# Mutations in an antibody Fv against RNA polymerase subunit omega

The target was DNA-directed RNA polymerase subunit omega from Pseudomonadota.

Target sequence: MARITVEDCLQHVDNNFALVLKAAKRARDISHGAQPLVAEEGDKPTVIALREIAEGLLIKKPVVTSTTAIDD

Starting Fv, numbered sequentially along each chain: VH: EVQLVQSGAEVKKPGSSVKVSCKASGYTDSINAINWVRQAPGQGLEWMGEILEILDTTFYAQKFQGRVTITADKSTSTAYMELSSLRSEDTAVYYCARLSVDVDTNKLREYWGQGTTVTVSS VL: DIQMTQSPSSLSASVGDRVTITCRISENYKGDVAWYQQKPGKAPKLLIYATDSLYDGVPSRFSGSGSGTDFTLTISSLQPEDFATYYCQHIDKYSGTFGQGTKLEIK

Computed backbone of the complex, before any changes:
Amino acid sequence: MARITVEDCLQHVDNNFALVLKAAKRARDISHGAQPLVAEEGDKPTVIALREIAEGLLIKKPVVTSTTAIDD
Amino acid sequence: EVQLVQSGAEVKKPGSSVKVSCKASGYTDSINAINWVRQAPGQGLEWMGEILEILDTTFYAQKFQGRVTITADKSTSTAYMELSSLRSEDTAVYYCARLSVDVDTNKLREYWGQGTTVTVSS
Amino acid sequence: DIQMTQSPSSLSASVGDRVTITCRISENYKGDVAWYQQKPGKAPKLLIYATDSLYDGVPSRFSGSGSGTDFTLTISSLQPEDFATYYCQHIDKYSGTFGQGTKLEIK
């Protein structure tokens, strides 16, 4: 059973309008080969995206993860 | 292309309930939020509540808390709004509005039903 | 409770005029504002979402701006088809409250 709640998601997005937009954009990226930030567990890309949002994993700046070796 | 078709006009007595349906046709793979908005004659728009379909989670305006129930049936692509303990001031046109973001294209669309007139009279 | 106040409540303007409608929120919540157009007997149509994003298919003469408690809808050059009532909507985490509306009449 998925353990995603809207309340968990809303800790990281401003409202349901923003949530729908963010989840759909991320789900498309995952469908096109982007690396999930959570274990897939057989979930559809839409559910994976919502789990990532609920865990606060999508608020990183665009370059932060790929350039973490740049500490200076 | 998505169309939202709402159930027909209703005339109700005070104290009764009304349940308005909103059926989507032409539905695609999308993430949806369905809102219910009413408009009394000559008045402005009034937000009643929202259901986030994928998480089956509802939010209600404080004014309607305890009187309104919003549900969705994904198998029929139909949302429902039920308003109980009707009063004359509940006479209005009731709209459903569906915010959809297509997963494949990420196109954002907002569709509105044609409106359902509910008249509450003794 | 959050209250939305639109200004003005009604407005008369000529074709070609620049029109500005404002929406003030009683409290500074971190939410978005949407703007809607409604013609008599019709359902509302979305114009602007997320405060300043133009909804697909809406003419570029429409624009939105604002932050904090003050938000505006601007029509840069009024057209005859812009006669309508306009609503702002504040969308926060749990609600989507509408302003009372602004009726725009063409002189």
């Amino acid at each position: 059973m998925a353990r995603i709640t809207v309340e968990d998601c809303l800790q990281h997005v401003d409202n349901n309008f923003a949530l729908v937009l963010k989840a759909a954009k991320r789900a498309r990226d995952i469908s096109h080969g982007a690396q999930p930030l959570v274990a897939e567990e057989g979930d559809k890309p839409t559910v994976i995206a919502l789990r990532e949002i609920a865990e606060g994993l999508l608020i990183k700046k665009p370059v932060v993860t790929s350039t973490t070796a740049i500490d200076d | 292309e998505v169309q939202l078709v709402q159930s027909g006009a209703e005339v109700k007595k005070p104290g009764s309930s009304v349940k308005v349906s909103c059926k989507a046709s032409g539905y695609t793979d999308s993430i949806n939020a369905i809102n219910w908005v009413r408009q009394a004659p000559g008045q402005g728009l009034e937000w009643m509540g929202e259901i986030l379909e994928i998480l089956d989670t509802t939010f209600y305006a404080q004014k309607f808390q305890g009187r309104v129930t919003i549900t969705a049936d994904k198998s029929t692509s139909t949302a429902y709004m039920e308003l109980s303990s009707l009063r004359s001031e509940d006479t209005a046109v009731y709209y459903c509005a569906r915010l959809s973001v297509d997963v494949d294209t990420n196109k954002l669309r907002e569709y509105w039903g044609q409106g359902t007139t509910v008249t509450v009279s003794s | 409770d959050i209250q939305m106040t639109q200004s003005p409540s009604s407005l008369s303007a000529s074709v070609g005029d620049r029109v500005t409608i404002t929406c003030r929120i009683s409290e500074n919540y971190k939410g978005d504002v949407a703007w809607y157009q409604q013609k008599p007997g019709k359902a509302p149509k979305l114009l602007i979402y997320a405060t300043d994003s133009l909804y697909d298919g809406v003419p570029s003469r429409f624009s939105g701006s604002g932050s904090g408690t003050d938000f505006t809808l601007t029509i840069s050059s009024l057209q005859p088809e812009d006669f309508a009532t306009y609503y702002c909507q504040h969308i926060d985490k749990y609600s989507g409250t509408f302003g009372q509306g602004t009726k725009l009449e063409i002189k």

All structures and binding effects described here were computational predictions, not measurements.

## Trial 1: VH L52V + VL K30P + VL Y49F + VL Y94R

Against the target, this form was predicted to perform far worse than the starting design. VL Y49 had packed against target F17 and VL Y94 against target L10, while VH L52 and VL K30 made only glancing contacts. No reliable complex emerged, leaving the cause unresolved.

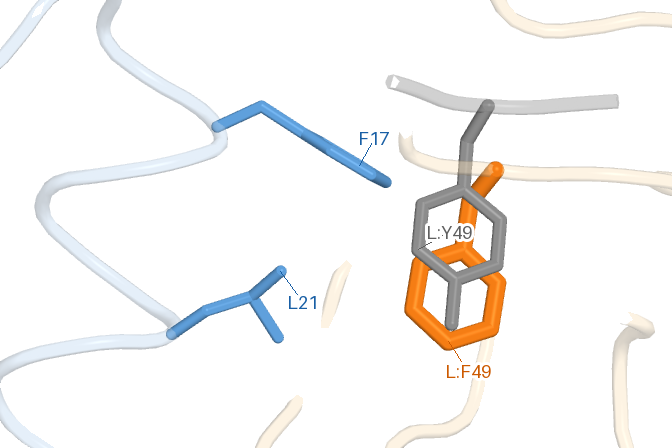
VL Y49F beside target F17 and L21, with the old side chain gray, the new one orange and target residues blue. Dashes in these pictures mark polar contacts in a single prediction; the text goes by what most predictions agree on, which may be fewer bonds.

## Trial 2: VH I31L + VH N106L + VL K30N + VL Y94F

Here the mutations lowered predicted binding. In CDR-H1, VH I31 had rested against target V20, A23, A24 and T46, and in CDR-H3, VH N106 had hydrogen-bonded to the target A24 backbone. Leucine branches differently from isoleucine and cannot form that side-chain bond, but the pose was too uncertain to test either explanation.

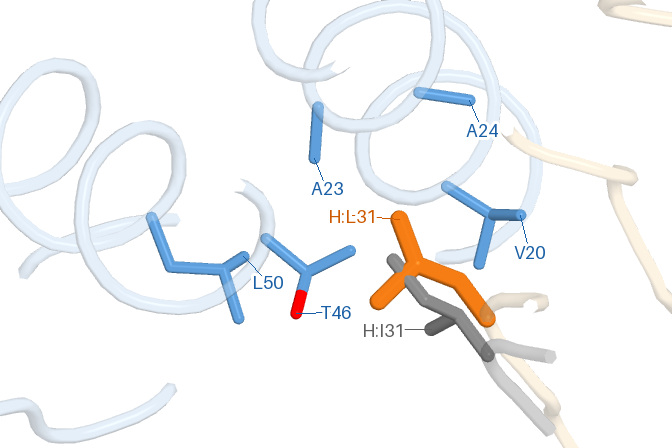
VH I31L with target V20, A23, A24 and T46.

## Trial 3: VH I54M + VH L108Y + VL Y94M

In this variant, modelled binding was weaker than in the running best. VH I54 had contacted target L50, and VH L108 target F17 and L21. Flexible methionine or bulky tyrosine may have fitted these hydrophobic surfaces poorly, though no dependable structure was obtained.

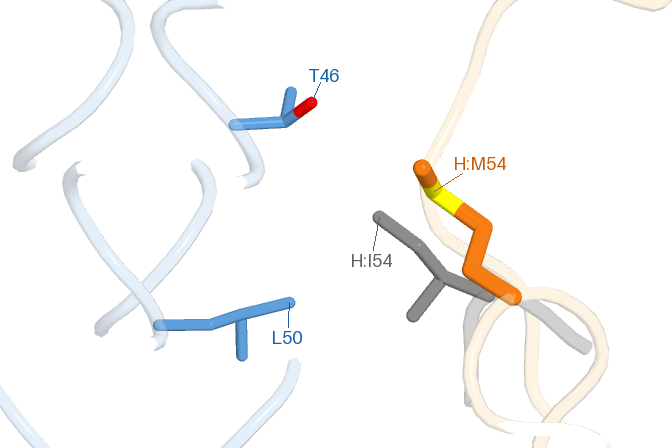
VH I54M, overlaid on the earlier pose, with target T46 and L50.

## Trial 4: VH N106Q + VH L108V + VL Y49L

This form was predicted to perform worse than the running best. The longer VH Q106 added a hydrogen bond to the target K25 backbone, and VL L49 still met target F17. However, the shorter VH V108 scarcely reached target F17 and L21, and VL I91 lost its packing against target F17. The hydrophobic losses may have outweighed the polar gain.

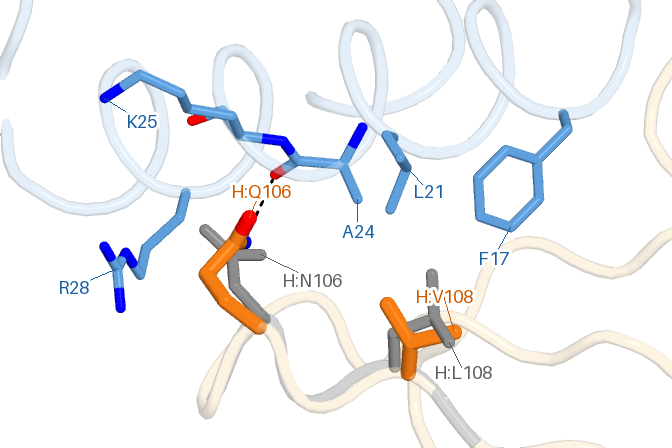
VH N106Q + L108V with target F17, L21, A24, K25 and R28.

## Trial 5: VL I91F + VL K93G + VL Y94T

Here the CDR-L3 mutations raised predicted binding, and all were carried forward. VL K93 had packed against target L10 and hydrogen-bonded to its backbone, whereas G93 formed backbone-to-backbone hydrogen bonds with target D14 and N16. Removing the side chain plausibly let the loops approach closely. VL F91 still packed against target N15 and F17 but lost the backbone bond to N15, and VL T94 only brushed target L10.

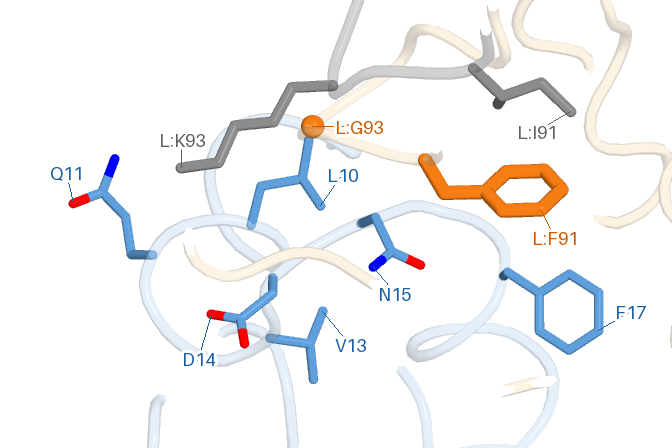
VL K93G + I91F with target L10, D14, N15 and F17.

## Trial 6: VH L55H + VH L99F + VL G31Y + VL G93Q

In this variant, computed binding was far weaker than in the running best, and no credible pose was found. Polar histidine replaced VH L55 against hydrophobic target I4 and L50, VH L99 was enlarged beside target F17, and VL G93 acquired a side chain. Any of these could have disrupted the fit.

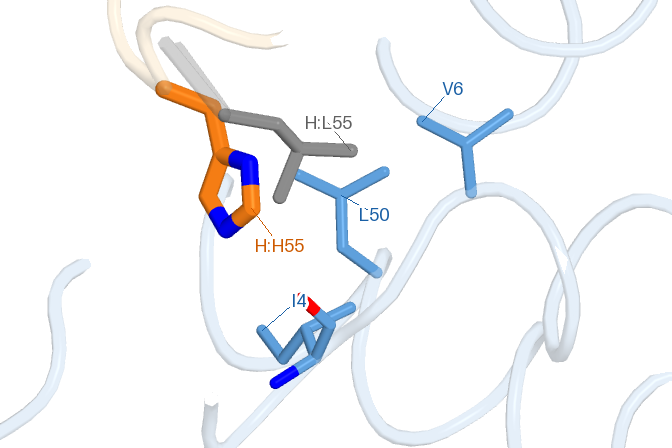
VH L55H, overlaid on the earlier pose, with target I4, V6 and L50.

## Trial 7: VH L52Y + VH I54T + VL D92Y

This form was predicted to perform far worse than the running best. In CDR-H2, VH L52 had lain against target V6 and N16, and VH I54 against target T46 and L50. Tyrosine may have crowded the first site and threonine underfilled the second, although the binder could not be placed reliably.

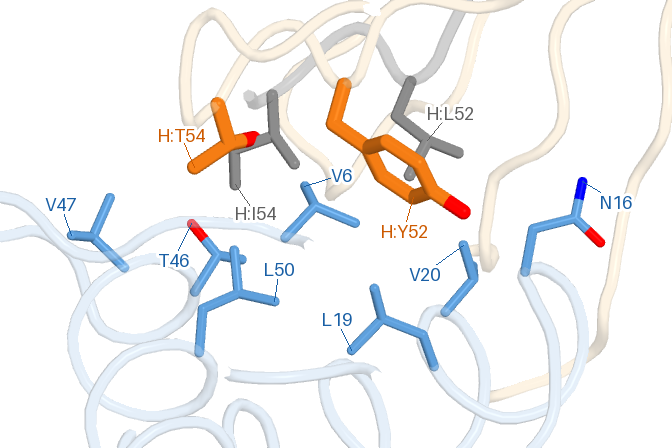
VH L52Y + I54T with target V6, N16, T46 and L50.

## Trial 8: VH I31V + VH L55F

Here the pair lowered predicted binding. VH F55 extended the leucine's contacts with target I4 and L50 to T5, V6, C9 and L19, while the smaller VH V31 lost target A23. The contacts did not clearly explain the decline.

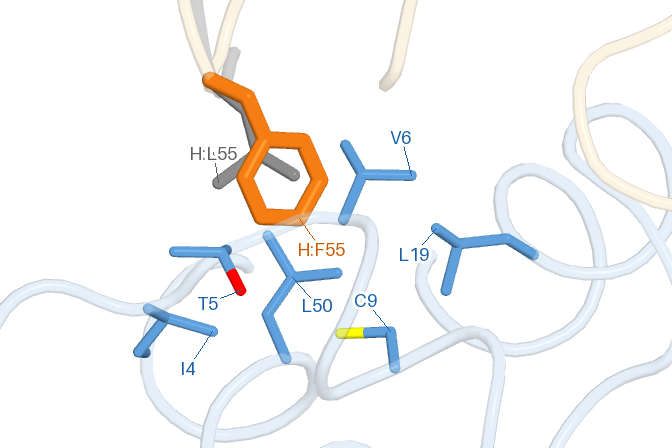
VH L55F with target I4, T5, V6, C9, L19 and L50.

## Trial 9: VH I31T + VH E50T + VH V103F + VL D32T

In this variant, modelled binding was far weaker than in the running best. The mutations put a hydroxyl into the largely nonpolar site of VH I31, removed the carboxylate by which VH E50 hydrogen-bonded to target N16, and enlarged VH V103 beside target A27. Without a trustworthy pose, their effects remained speculative.

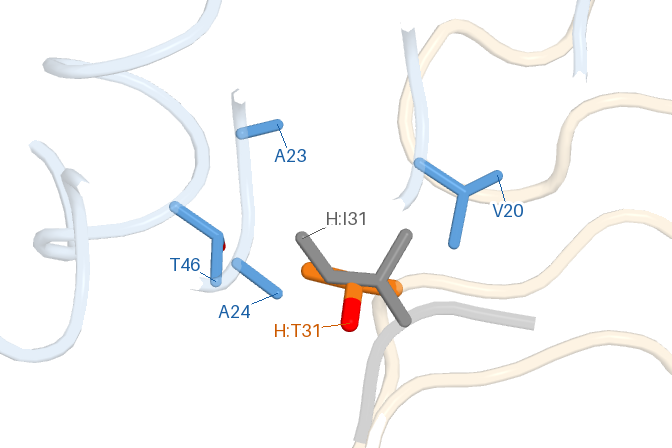
VH I31T with target V20, A23, A24 and T46.

## Trial 10: VH F59Y + VL G93L

This form was predicted to perform far worse than the running best. VH Y59 kept target V6 and added a hydrogen bond to target E7. VL L93 packed broadly, from target V6 to L19, but lacked the glycine's backbone bonds to target D14 and N16. The added packing apparently could not replace them.

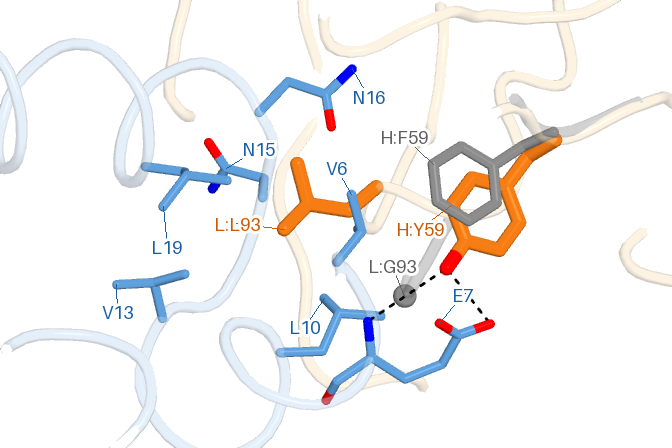
VL G93L + VH F59Y with target V6, E7, L10 and N16, the old binder overlaid on the new pose.

## Trial 11: VH I31V + VH D102S + VH N106L + VL D92Y

Here the mutations lowered predicted binding. VH V31 kept the isoleucine's partners, but VH L106 lost the hydrogen bond to target A24. VL Y92 made no lasting contact, and neighbouring VL G93 lost its bonds to target D14 and N16, suggesting a disturbed CDR-L3 backbone.

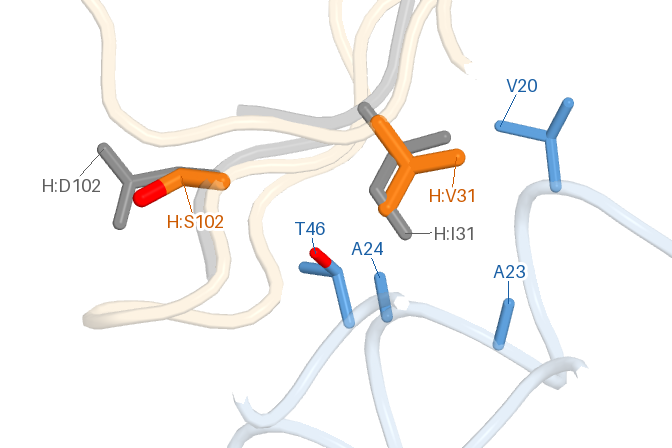
VH I31V + D102S with target V20, A23, A24 and T46.

## Trial 12: VH L55F + VL D32S

In this variant, computed binding was stronger than in the running best, and both mutations were retained. VH F55 again spread across target I4, T5, V6, C9, L19 and L50, a mostly hydrophobic patch suited to an aromatic ring. VL S32, like the aspartate, only grazed target N15. VH V103 gained a backbone bond to target R28 as VH N106 lost its bond to target A24. Given trial 8, any benefit of VH F55 seemed to depend on the accompanying mutations.

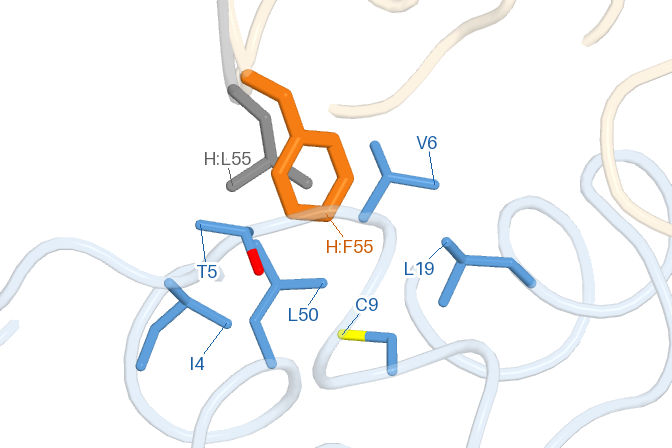
VH L55F with target I4, T5, V6, C9, L19 and L50.

## Trial 13: VH I31V + VH A33G + VH N106G + VH E110L

This form was predicted to perform better than the running best, which it replaced. VH V31 preserved contact with target A23, A24 and T46, VH G106 gave up close packing against target R28, and VH G33 and L110 contributed little direct contact. A salt bridge appeared between VH D29 and target K44. Smaller side chains may have let the loops settle, but no mutation could be credited individually.

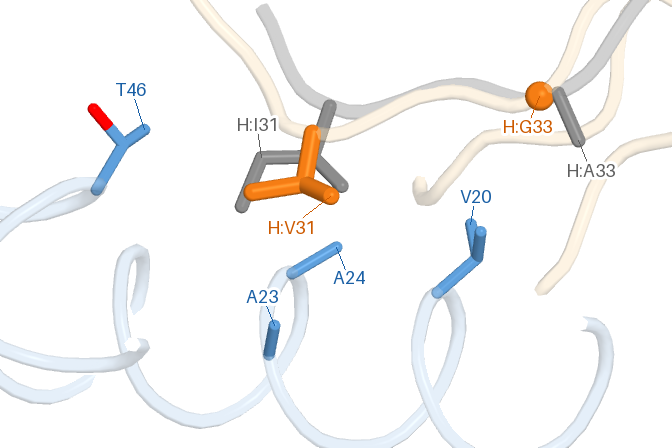
VH I31V + A33G with target V20, A23, A24 and T46.

## Trial 14: VH G33L + VH L99F

Here the pair lowered predicted binding. VH L33 reached target N16 and F17, while VH F99 kept target F17 but lost V20. VH V31, I54 and F55 lost target A24, T46 and C9, respectively, as though the added bulk had propped the interface open.

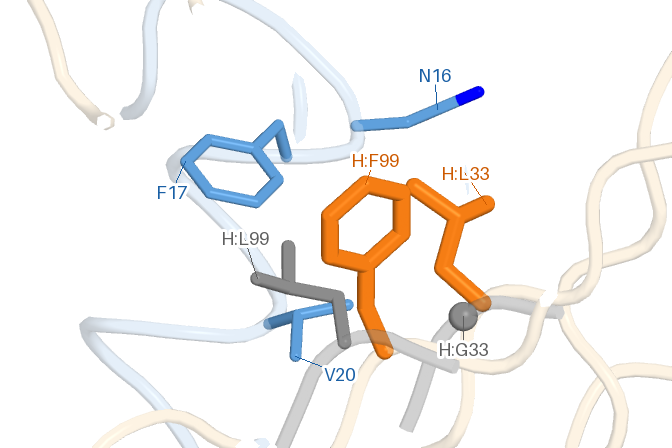
VH L99F + G33L with target N16, F17 and V20.

## Trial 15: VH I54E + VH G106W

In this variant, modelled binding was far weaker than in the running best. VH E54 introduced a charge where isoleucine had met target T46 and L50, and VH W106 added a large ring near target K25 and R28. Buried charge and crowding were both plausible causes, but no convincing complex was obtained.

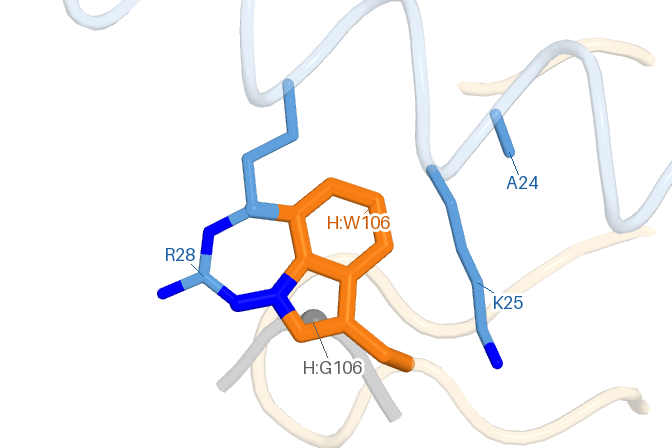
VH G106W with target A24, K25 and R28.

## Trial 16: VH V31I + VH I34V + VH F55L + VL Y29T

This form was predicted to perform worse than the running best. VH I31 regained target V20, but VH L55 relinquished target T5, C9 and L19. The other mutated positions made no lasting target contact, so the lost aromatic coverage was a likely contributor.

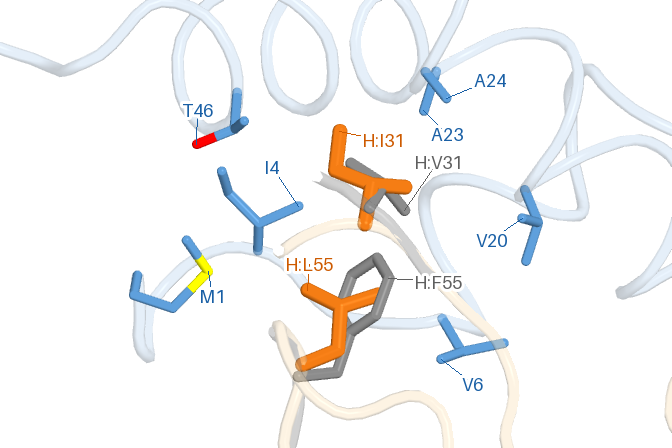
VH F55L + V31I with target I4, V6, V20, A23, A24 and T46.

## Trial 17: VH V31L + VH N32P + VH F59Y

Here the mutations sharply lowered predicted binding, and the pose shifted. VH L31 left target A23, A24 and T46 for V20 and L50, and VH P32 pressed against target V20. VH Y59 again bonded to target E7, but the VH D29 salt bridge and the VH E50 bond to target N16 disappeared. Reshaping CDR-H1 may have displaced the binder.

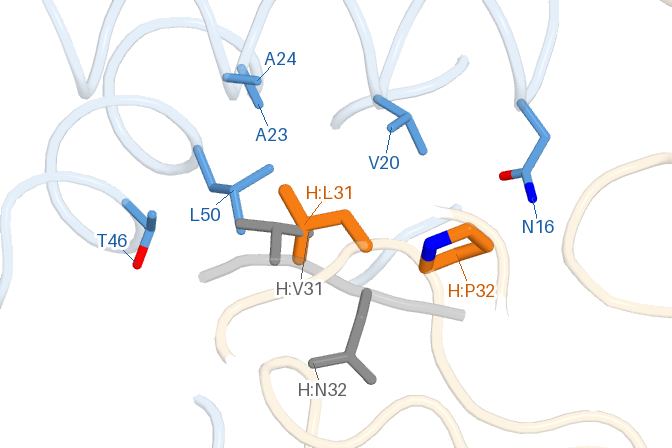
VH V31L + N32P with target N16, V20, A23, A24, T46 and L50.

## The resulting design

The best design came from trial 13 and carried VH I31V + A33G + L55F + N106G + E110L and VL D32S + I91F + K93G + Y94T. It was predicted to bind far better than the starting design, with moderate confidence in the modelled interface.

Final sequence: VH: EVQLVQSGAEVKKPGSSVKVSCKASGYTDSVNGINWVRQAPGQGLEWMGEILEIFDTTFYAQKFQGRVTITADKSTSTAYMELSSLRSEDTAVYYCARLSVDVDTGKLRLYWGQGTTVTVSS VL: DIQMTQSPSSLSASVGDRVTITCRISENYKGSVAWYQQKPGKAPKLLIYATDSLYDGVPSRFSGSGSGTDFTLTISSLQPEDFATYYCQHFDGTSGTFGQGTKLEIK

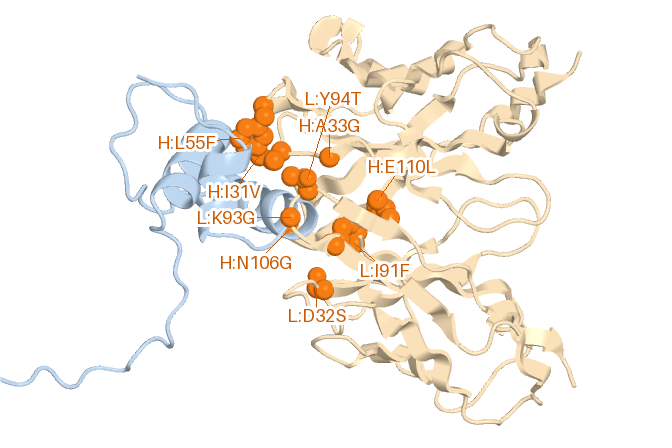
The final complex, with the target pale blue, the binder pale orange and side chains differing from the start as orange spheres.

## What the predictions favored

The predictions favored close-fitting hydrophobic side chains over two target surfaces. Around target I4, V6, C9, L19, T46 and L50, these were aromatic VH F55 and F59 and aliphatic VH L52 and I54. Around target F17, V20 and L21, they were VH L99 and L108 with aromatic VL Y49 and F91. Compact VH V31 and V101 suited the helix face around target A24.

Polar contacts completed the interface: the VL G93 backbone with target D14 and N16, VH E50 with target N16, acidic VH D29 with target K44, and the backbone bonds of VH V103 and D104 with target R28.

Because mutations were always tested together, the cautions remained inferences. The predictions disfavored designs with bulk at VH 33, 99 or 106, polar residues at VH 54 or 55, or leucine at VH 31. They also disfavored disturbing the backbone pairing at VL G93, for which extra contacts elsewhere did not compensate.